# Shaping a minibinder for human NEURL4

The surface at issue on human Neuralized-like protein 4 (NEURL4) is built from strands, loops and a short helical stretch. It mixes aromatic rings and aliphatic side chains with small polar groups and positive charges. The binder designed to cover it is an 82-residue minibinder with four helices.

Target sequence: TLEFLENHGKNILLSNGNRTATRVASYNQGIVVINQPLVPQLLVQVRIDFLNRQWTSSLVLGVITCAPERLNFPASACALKRAAWLLRGRGVFHNGLKICEKFGPNLDTCPEGTILGLRLDSSGGLHLHVNGVDQGVAVPDVPQPCHALVDLYGQCEQVTIVNP

Starting binder sequence: SPEEIVEEVKKLIEEAIELAMKGDLTKAVELLQKALDLVNKLGDTELQKAVDDALKAIDNGDPWLAELILDEALELAEEKSE

This is the structural model for those sequences.
Amino acid sequence: TLEFLENHGKNILLSNGNRTATRVASYNQGIVVINQPLVPQLLVQVRIDFLNRQWTSSLVLGVITCAPERLNFPASACALKRAAWLLRGRGVFHNGLKICEKFGPNLDTCPEGTILGLRLDSSGGLHLHVNGVDQGVAVPDVPQPCHALVDLYGQCEQVTIVNP
Amino acid sequence: SPEEIVEEVKKLIEEAIELAMKGDLTKAVELLQKALDLVNKLGDTELQKAVDDALKAIDNGDPWLAELILDEALELAEEKSE
């Protein structure tokens, strides 16, 4: 069963059998990681449950390839300088550097109720899904094993893992 | 004392980041300018550059980049005060 790991950002409270993550303070310290690595045919989906529009930016979504159980998370996902591929706004980032200016929809504009999904294809390509629609390959060759990561940043205060 | 100045700089930077993330860029810049004045008194060239770069990021419409720069600078400042 997919759950968020108990090792998470300092401002996160897990609930709903560790399938719901809530950021309970500030705008950052909200990194959560899915407990199982991505494999071909596994679609990890989260629903945006609650947004606070007082902040100007929203969640970050992506993968890490290092072991997440004992990782010290920085205040925000984009400060990860090793083993991270991240989607923020419309950009794709690798280890803190933007590698694609524009991929898919702008995550900063996704409303409450949006279901965001990540999966690997058979070639190791990372796909973003939005409300069930495959947006294509964001990253062509992600090393395995990797784990899905959500940073409940800024506007995004609650997400829940949902079944496909 | 230098330690007290560093603590005041950290408070100003933390408050400025929160304001910038809420979109109050005018107030955020005011606080970062105060922080820069204090950092200049310290003579800490790394922290000077970080605050300057953060101000430039806000001026260019990228307060998220400013947050990233400043969070890294605060971590370095804490290492020096230990």
């Amino acid at each position: 069963t997919l759950e968020f790991l108990e090792n998470h950002g300092k401002n996160i409270l897990l609930s709903n059998g560790n399938r719901t993550a809530t950021r309970v303070a500030s705008y950052n310290q909200g990194i959560v990681v899915i407990n199982q690595p991505l494999v071909p045919q596994l679609l990890v989906q989260v629903r945006i449950d609650f947004l606070n529009r007082q902040w100007t930016s929203s969640l970050v979504l992506g993968v890490i390839t290092c072991a997440p159980e004992r990782l010290n998370f920085p205040a925000s996902a984009c400060a990860l300088k090793r083993a991270a591929w991240l989607l923020r706004g419309r950009g794709v980032f690798h280890n803190g550097l933007k590698i694609c200016e524009k991929f898919g929809p702008n995550l900063d504009t996704c409303p409450e109720g949006t279901i965001l999904g990540l999966r690997l294809d058979s070639s190791g390509g990372l796909h973003l899904h939005v409300n069930g629609v495959d947006q294509g390959v964001a990253v062509p060759d992600v090393p395995q094993p990797c784990h899905a990561l959500v940073d409940l940043y800024g506007q995004c205060e609650q997400v829940t893992i949902v079944n496909p | 004392s230098p330690e007290e100045i560093v603590e005041e700089v950290k408070k100003l930077i933390e408050e400025a980041i929160e304001l910038a993330m809420k979109g109050d860029l005018t107030k955020a810049v005011e606080l970062l300018q105060k922080a820069l004045d204090l950092v200049n008194k310290l003579g800490d060239t790394e922290l000077q550059k970080a605050v300057d770069d953060a101000l430039k990021a806000i001026d260019n419409g990228d307060p998220w980049l400013a947050e990233l720069i400043l969070d890294e600078a605060l971590e370095l400042a804490e290492e020096k005060s230990e």

Every structure and binding effect here comes from computation, and none has been measured. Each round applies one or more replacements to the running best. At first that is the starting design, which cannot be placed on the target with confidence.

## Round 1: K22H/L68F/D71F

What is the predicted effect of K22H/L68F/D71F on binding?

Result: Neutral. The variant fares as poorly as the start, which remains the running best.

Histidine replaces a lysine in helix 1, and phenylalanines replace a leucine and an aspartate in helix 4. Aromatic rings offer more surface to bury, but that helps only if they meet a matching patch. Neither design has a reliable pose, so there are no contacts to compare.

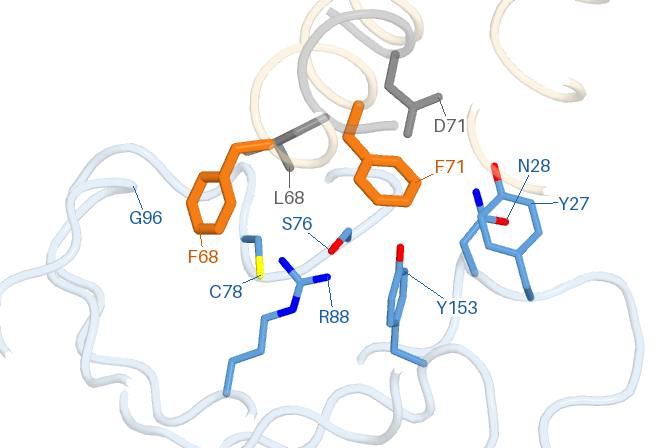
Binder replacements L68F and D71F, with old side chains in gray and new ones in orange, near target residues in blue, including C78, R88 and Y153. Only one of the repeated predictions is pictured each time, with dashes for its possible hydrogen bonds; the text follows the consensus of the predictions, so the two can differ.

## Round 2: M21G/G23Q

What is the call on M21G/G23Q: keep, cut or indifferent?

Result: Indifferent. Predicted binding stays poor, and the start is retained.

Binder position 21, in helix 1, loses its hydrophobic side chain, while the following loop trades a flexible glycine for glutamine. The binder still finds no dependable placement, so this round says little about what either position needs.

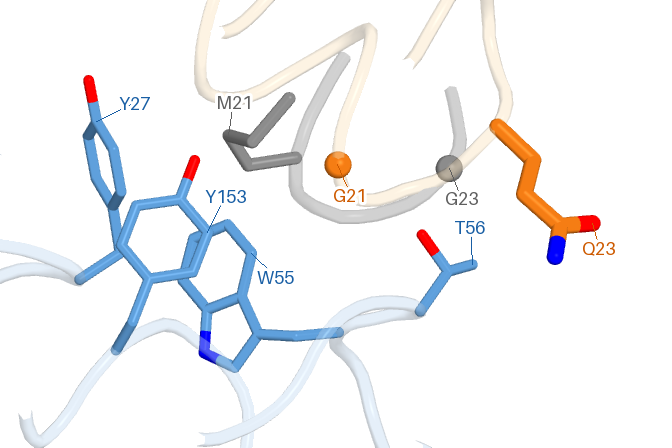
Binder replacements M21G and G23Q with target Y27, W55, T56 and Y153.

## Round 3: M21S/L25K/L47F

Does M21S/L25K/L47F improve the fit to the target?

Result: Yes, predicted binding improves greatly, and this variant becomes the running best.

A defined pose appears. Binder S21 rests against target Y27 and W55, and its backbone forms a hydrogen bond with the backbone of target T56. Binder K25 in helix 2 and F47 in helix 3 make no lasting contact with the target, though they might influence how the helices settle together. It is tempting to credit the residue that touches the target, but this round cannot separate the three replacements.

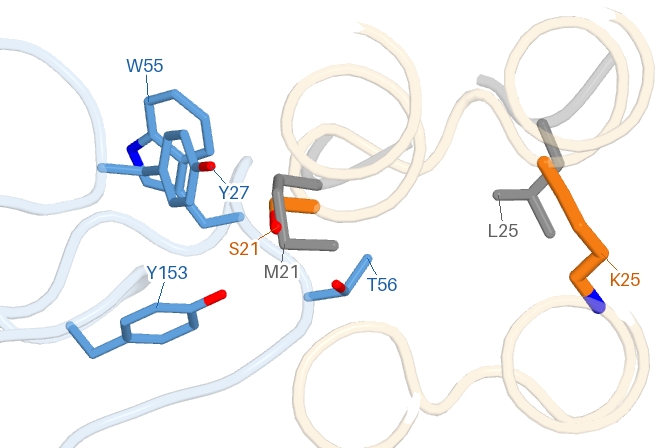
Binder replacements M21S and L25K, shown with target Y27, W55, T56 and Y153.

## Round 4: S21M

What is the verdict on S21M: tighter, looser or the same?

Result: Much tighter, by prediction. Methionine is carried forward.

Binder M21 keeps the serine's backbone hydrogen bond and its contacts with target Y27 and W55. It also packs against target T56 and Y153 and makes a further hydrogen bond from its backbone to that threonine. A long, flexible, nonpolar side chain probably fills the space among these rings better than serine can.

This replacement restores the original residue, so the running best differs from the start only by L25K/L47F. That pair therefore accounts for the advance over the start, presumably through an indirect effect on the binder's shape.

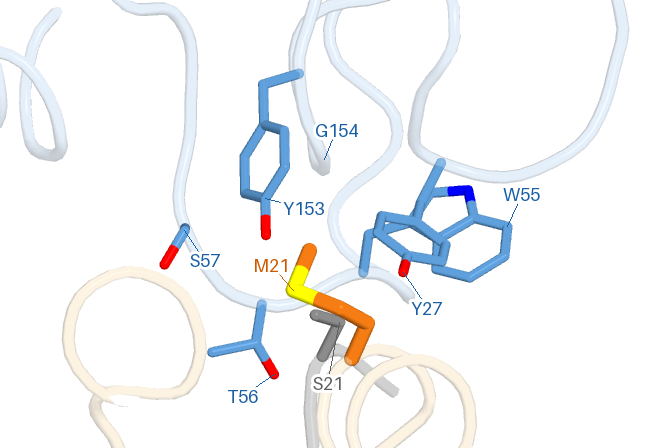
Binder replacement S21M among target residues including Y27, W55, T56 and Y153.

## Round 5: V9I/E18Y/N60K/L65F

How is V9I/E18Y/N60K/L65F expected to bind relative to the running best?

Result: Likely about as well. None of the replacements is adopted.

In helix 1, binder E18 touches target Y27, whereas Y18 reaches target W55 too. In helix 4, binder L65 only grazes target R88, whereas F65 lies against target F93. Binder positions 9 and 60 have no consistent target partner before or after. The added aromatic contacts look reasonable, yet the set brings no net gain.

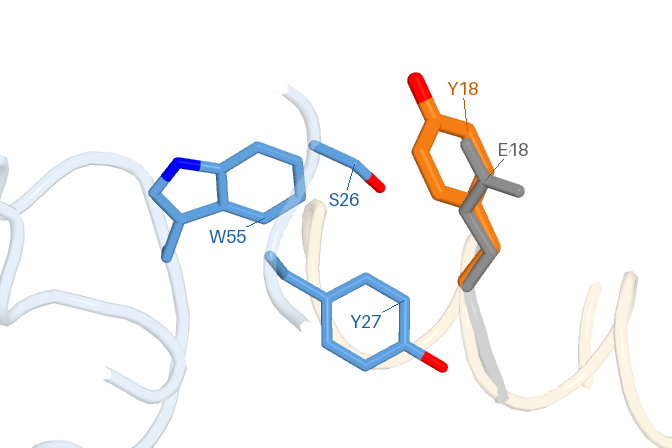
Binder replacement E18Y beside target S26, Y27 and W55.

## Round 6: E14D/L65Y/E72W

Does binding go down after E14D/L65Y/E72W?

Result: No, it is predicted to stay level, and the running best stands.

Binder Y65 exchanges the leucine's glancing contact with target R88 for packing against target F93 and K98. Further along helix 4, W72 leans on target K81 as the glutamate does, and adds a hydrogen bond to the backbone of target G96. Binder position 14 only brushes target Y27 with either acidic residue. The contacts do not explain why the outcome is flat.

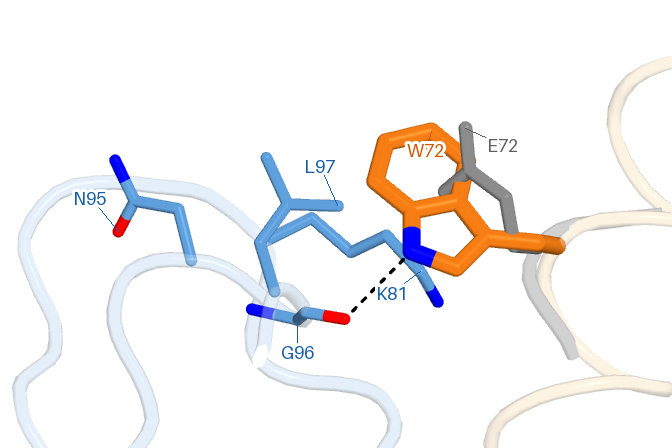
Binder replacement E72W with target K81, N95, G96 and L97.

## Round 7: E18Y/K49E/L65Y

Is the effect of E18Y/K49E/L65Y on binding positive, negative or neutral?

Result: Neutral in the prediction, so nothing is carried forward.

Binder Y18 again extends from target Y27 to W55, and binder Y65 meets target F93 and K98 in place of R88. The unchanged binder M21 also picks up target S57. The charge reversal at position 49, in helix 3, engages nothing on the target. A broader interface is not automatically a better one.

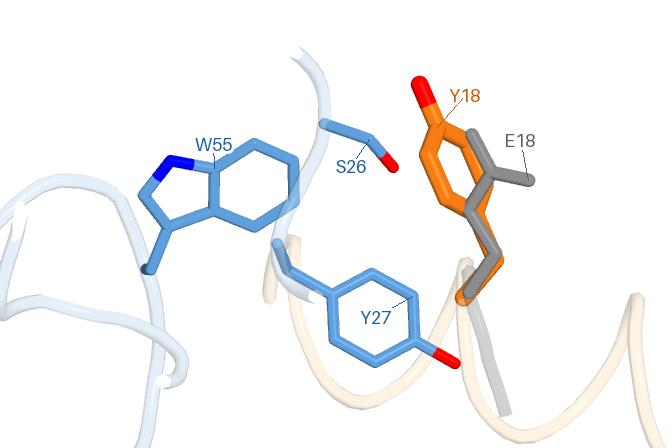
Binder replacement E18Y near target S26, Y27 and W55.

## Round 8: N60E/L65Y

Keep, cut or indifferent: which fits N60E/L65Y?

Result: Indifferent. Computed binding is flat, and the running best is unchanged.

Neither asparagine nor glutamate at binder position 60, in helix 3, holds on to the target, which makes this a fairly direct look at L65Y. The tyrosine again lies against target F93 and K98, and binder M21 again reaches target S57. A ring at position 65 seems to be tolerated without offering much over leucine.

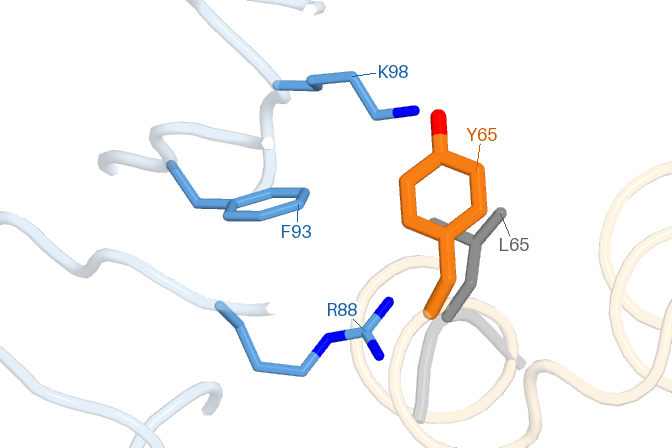
Binder replacement L65Y with target R88, F93 and K98.

## Round 9: V6I/N60K/L65Y/E72W

Does V6I/N60K/L65Y/E72W make the interface more complementary?

Result: Yes, modelled binding improves slightly. All four replacements enter the running best.

Binder Y65 packs against target F93 and K98, where leucine only skims R88. Binder W72 keeps the contact with target K81 and hydrogen-bonds to the backbone of target G96. Tryptophan plausibly suits this spot because its ring can lie along a lysine's carbon chain and its NH can donate a hydrogen bond.

However, the same contacts bring no gain in round 6, and binder I6 and K60 have no steady partner on the target. The small benefit belongs to the combination.

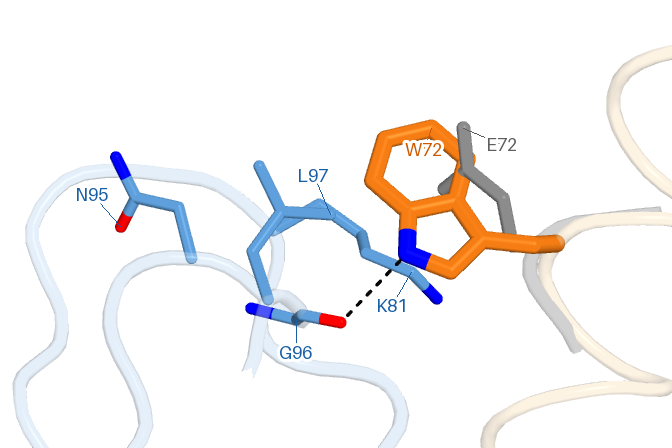
Binder replacement E72W near target K81, N95, G96 and L97.

## Round 10: E18L

Is binding tighter, looser or the same with E18L?

Result: About the same, as computed. Glutamate stays.

Like tyrosine, leucine at binder position 18 adds target W55 to the existing contact with target Y27. Elsewhere, binder Y65 loses touch with target K98. Removing the charge and adding nonpolar surface at position 18 appears to make little net difference.

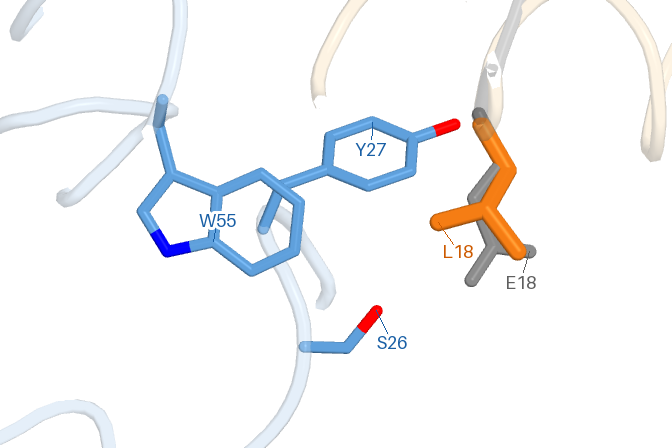
Binder replacement E18L beside target S26, Y27 and W55.

## Round 11: K22I/P63Y/W64K

What binding outcome is expected for K22I/P63Y/W64K against the running best?

Result: Likely far weaker. The variant is discarded.

In the running best, binder K22 rests on target W55, and binder P63, at the start of helix 4, rests on target T56. Binder W64 nestles among target V60, C78, R88, F93 and Y153. After the replacements, no reliable pose remains.

Lysine at position 64 is a plausible culprit, since it removes a broad ring and brings a positive charge to a largely nonpolar site beside an arginine. Replacing the compact proline or changing binder K22 could also contribute.

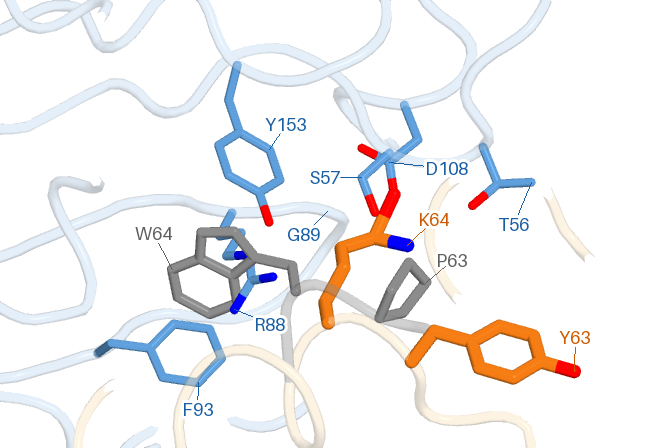
Binder replacements P63Y and W64K with target residues including T56, R88, F93 and Y153.

## Round 12: V9I/E18Y/L76F

After V9I/E18Y/L76F, does binding to the target drop?

Result: No, it is predicted to rise slightly, and this variant becomes the running best.

Binder Y18 spans target Y27 and W55, where glutamate reaches only the former. Binder W72 gains packing against target G96, while binder Y65 lets go of target K98. Positions 9 in helix 1 and 76 in helix 4 make no persistent target contact with either side chain.

Aromatic packing by Y18 may help, but variants containing it are level in rounds 5 and 7. Any benefit probably depends on the accompanying residues.

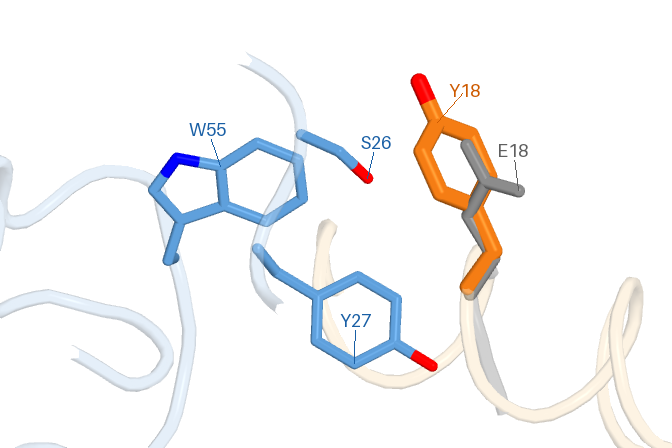
Binder replacement E18Y with target S26, Y27 and W55.

## Round 13: W64M/Y65D

How does W64M/Y65D affect predicted binding?

Result: Negatively, and by a large margin. Both aromatic residues are retained.

Binder M64 still touches target V60, R88 and Y153 but lacks the tryptophan's contacts with target C78 and F93. Binder D65 forms a salt bridge with target R88 and gives up the tyrosine's packing on target F93. The new charge pair apparently cannot make up for the lost nonpolar contact. Position 65 accepts leucine and aromatic rings in earlier rounds, which points toward W64M, although the aspartate may carry its own cost.

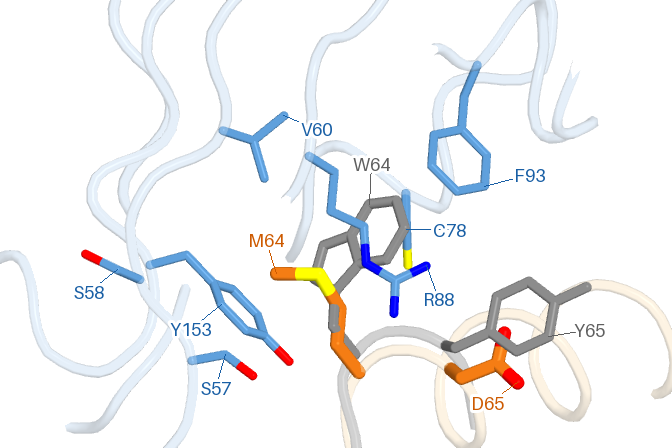
Binder replacements W64M and Y65D with target residues including V60, C78, R88, F93 and Y153.

## Round 14: K10R/E14D/F76I

Is K10R/E14D/F76I one to keep, one to cut, or a matter of indifference?

Result: Indifferent. Expected binding is flat, and the running best stays.

The two helix 1 replacements preserve charge, and F76I keeps a hydrophobic residue in helix 4. None of these binder positions engages the target steadily before or after, which fits the outcome. Binder Y65 regains target K98 with no evident benefit.

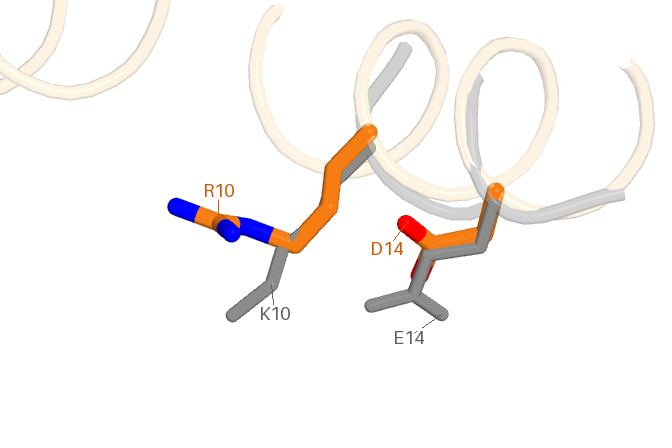
Binder replacements K10R and E14D, with no target residue near enough to be drawn.

## What the predictions favor against NEURL4

The best design overall comes from round 12: SPEEIIEEIKKLIEEAIYLAMKGDKTKAVELLQKALDLVNKLGDTEFQKAVDDALKAIDKGDPWYAELILDWALEFAEEKSE

It carries V6I/V9I/E18Y/L25K/L47F/N60K/L65Y/E72W/L76F. Its interface is modelled with confidence, and its predicted binding is far better than that of the start.

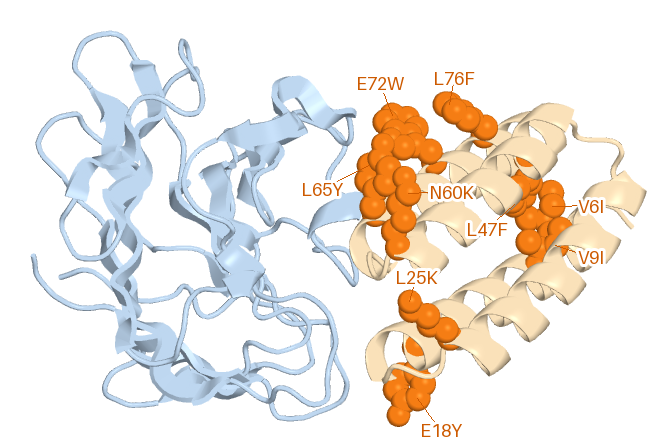
The final complex, with the target in pale blue, the binder in pale orange and side chains that differ from the start as orange spheres.

The predictions favor two hydrophobic anchors. In helix 1, binder M21 packs among target Y27, W55 and Y153 and hydrogen-bonds through its backbone to target T56, with binder I17, Y18 and K22 covering the neighboring rings. In helix 4, the broad ring of binder W64 contacts target V60, C78, R88, F93 and Y153, flanked by binder P63 and L68.

Acidic residues complement the surrounding surface, though none is tested alone. Binder D62 pairs with target R88, binder D71 and E75 pair with target K81, and binder E67 hydrogen-bonds to target S76 and Y153. Aromatic residues at binder positions 18, 65 and 72 extend the interface, but accompany only slight gains, and only in combinations.

The predictions also favor keeping binder K25 and F47 together, even though neither has a steady target contact. They disfavor shrinking M21 to serine, and they disfavor sets of replacements that remove W64 and alter its neighbors, even when a new salt bridge forms.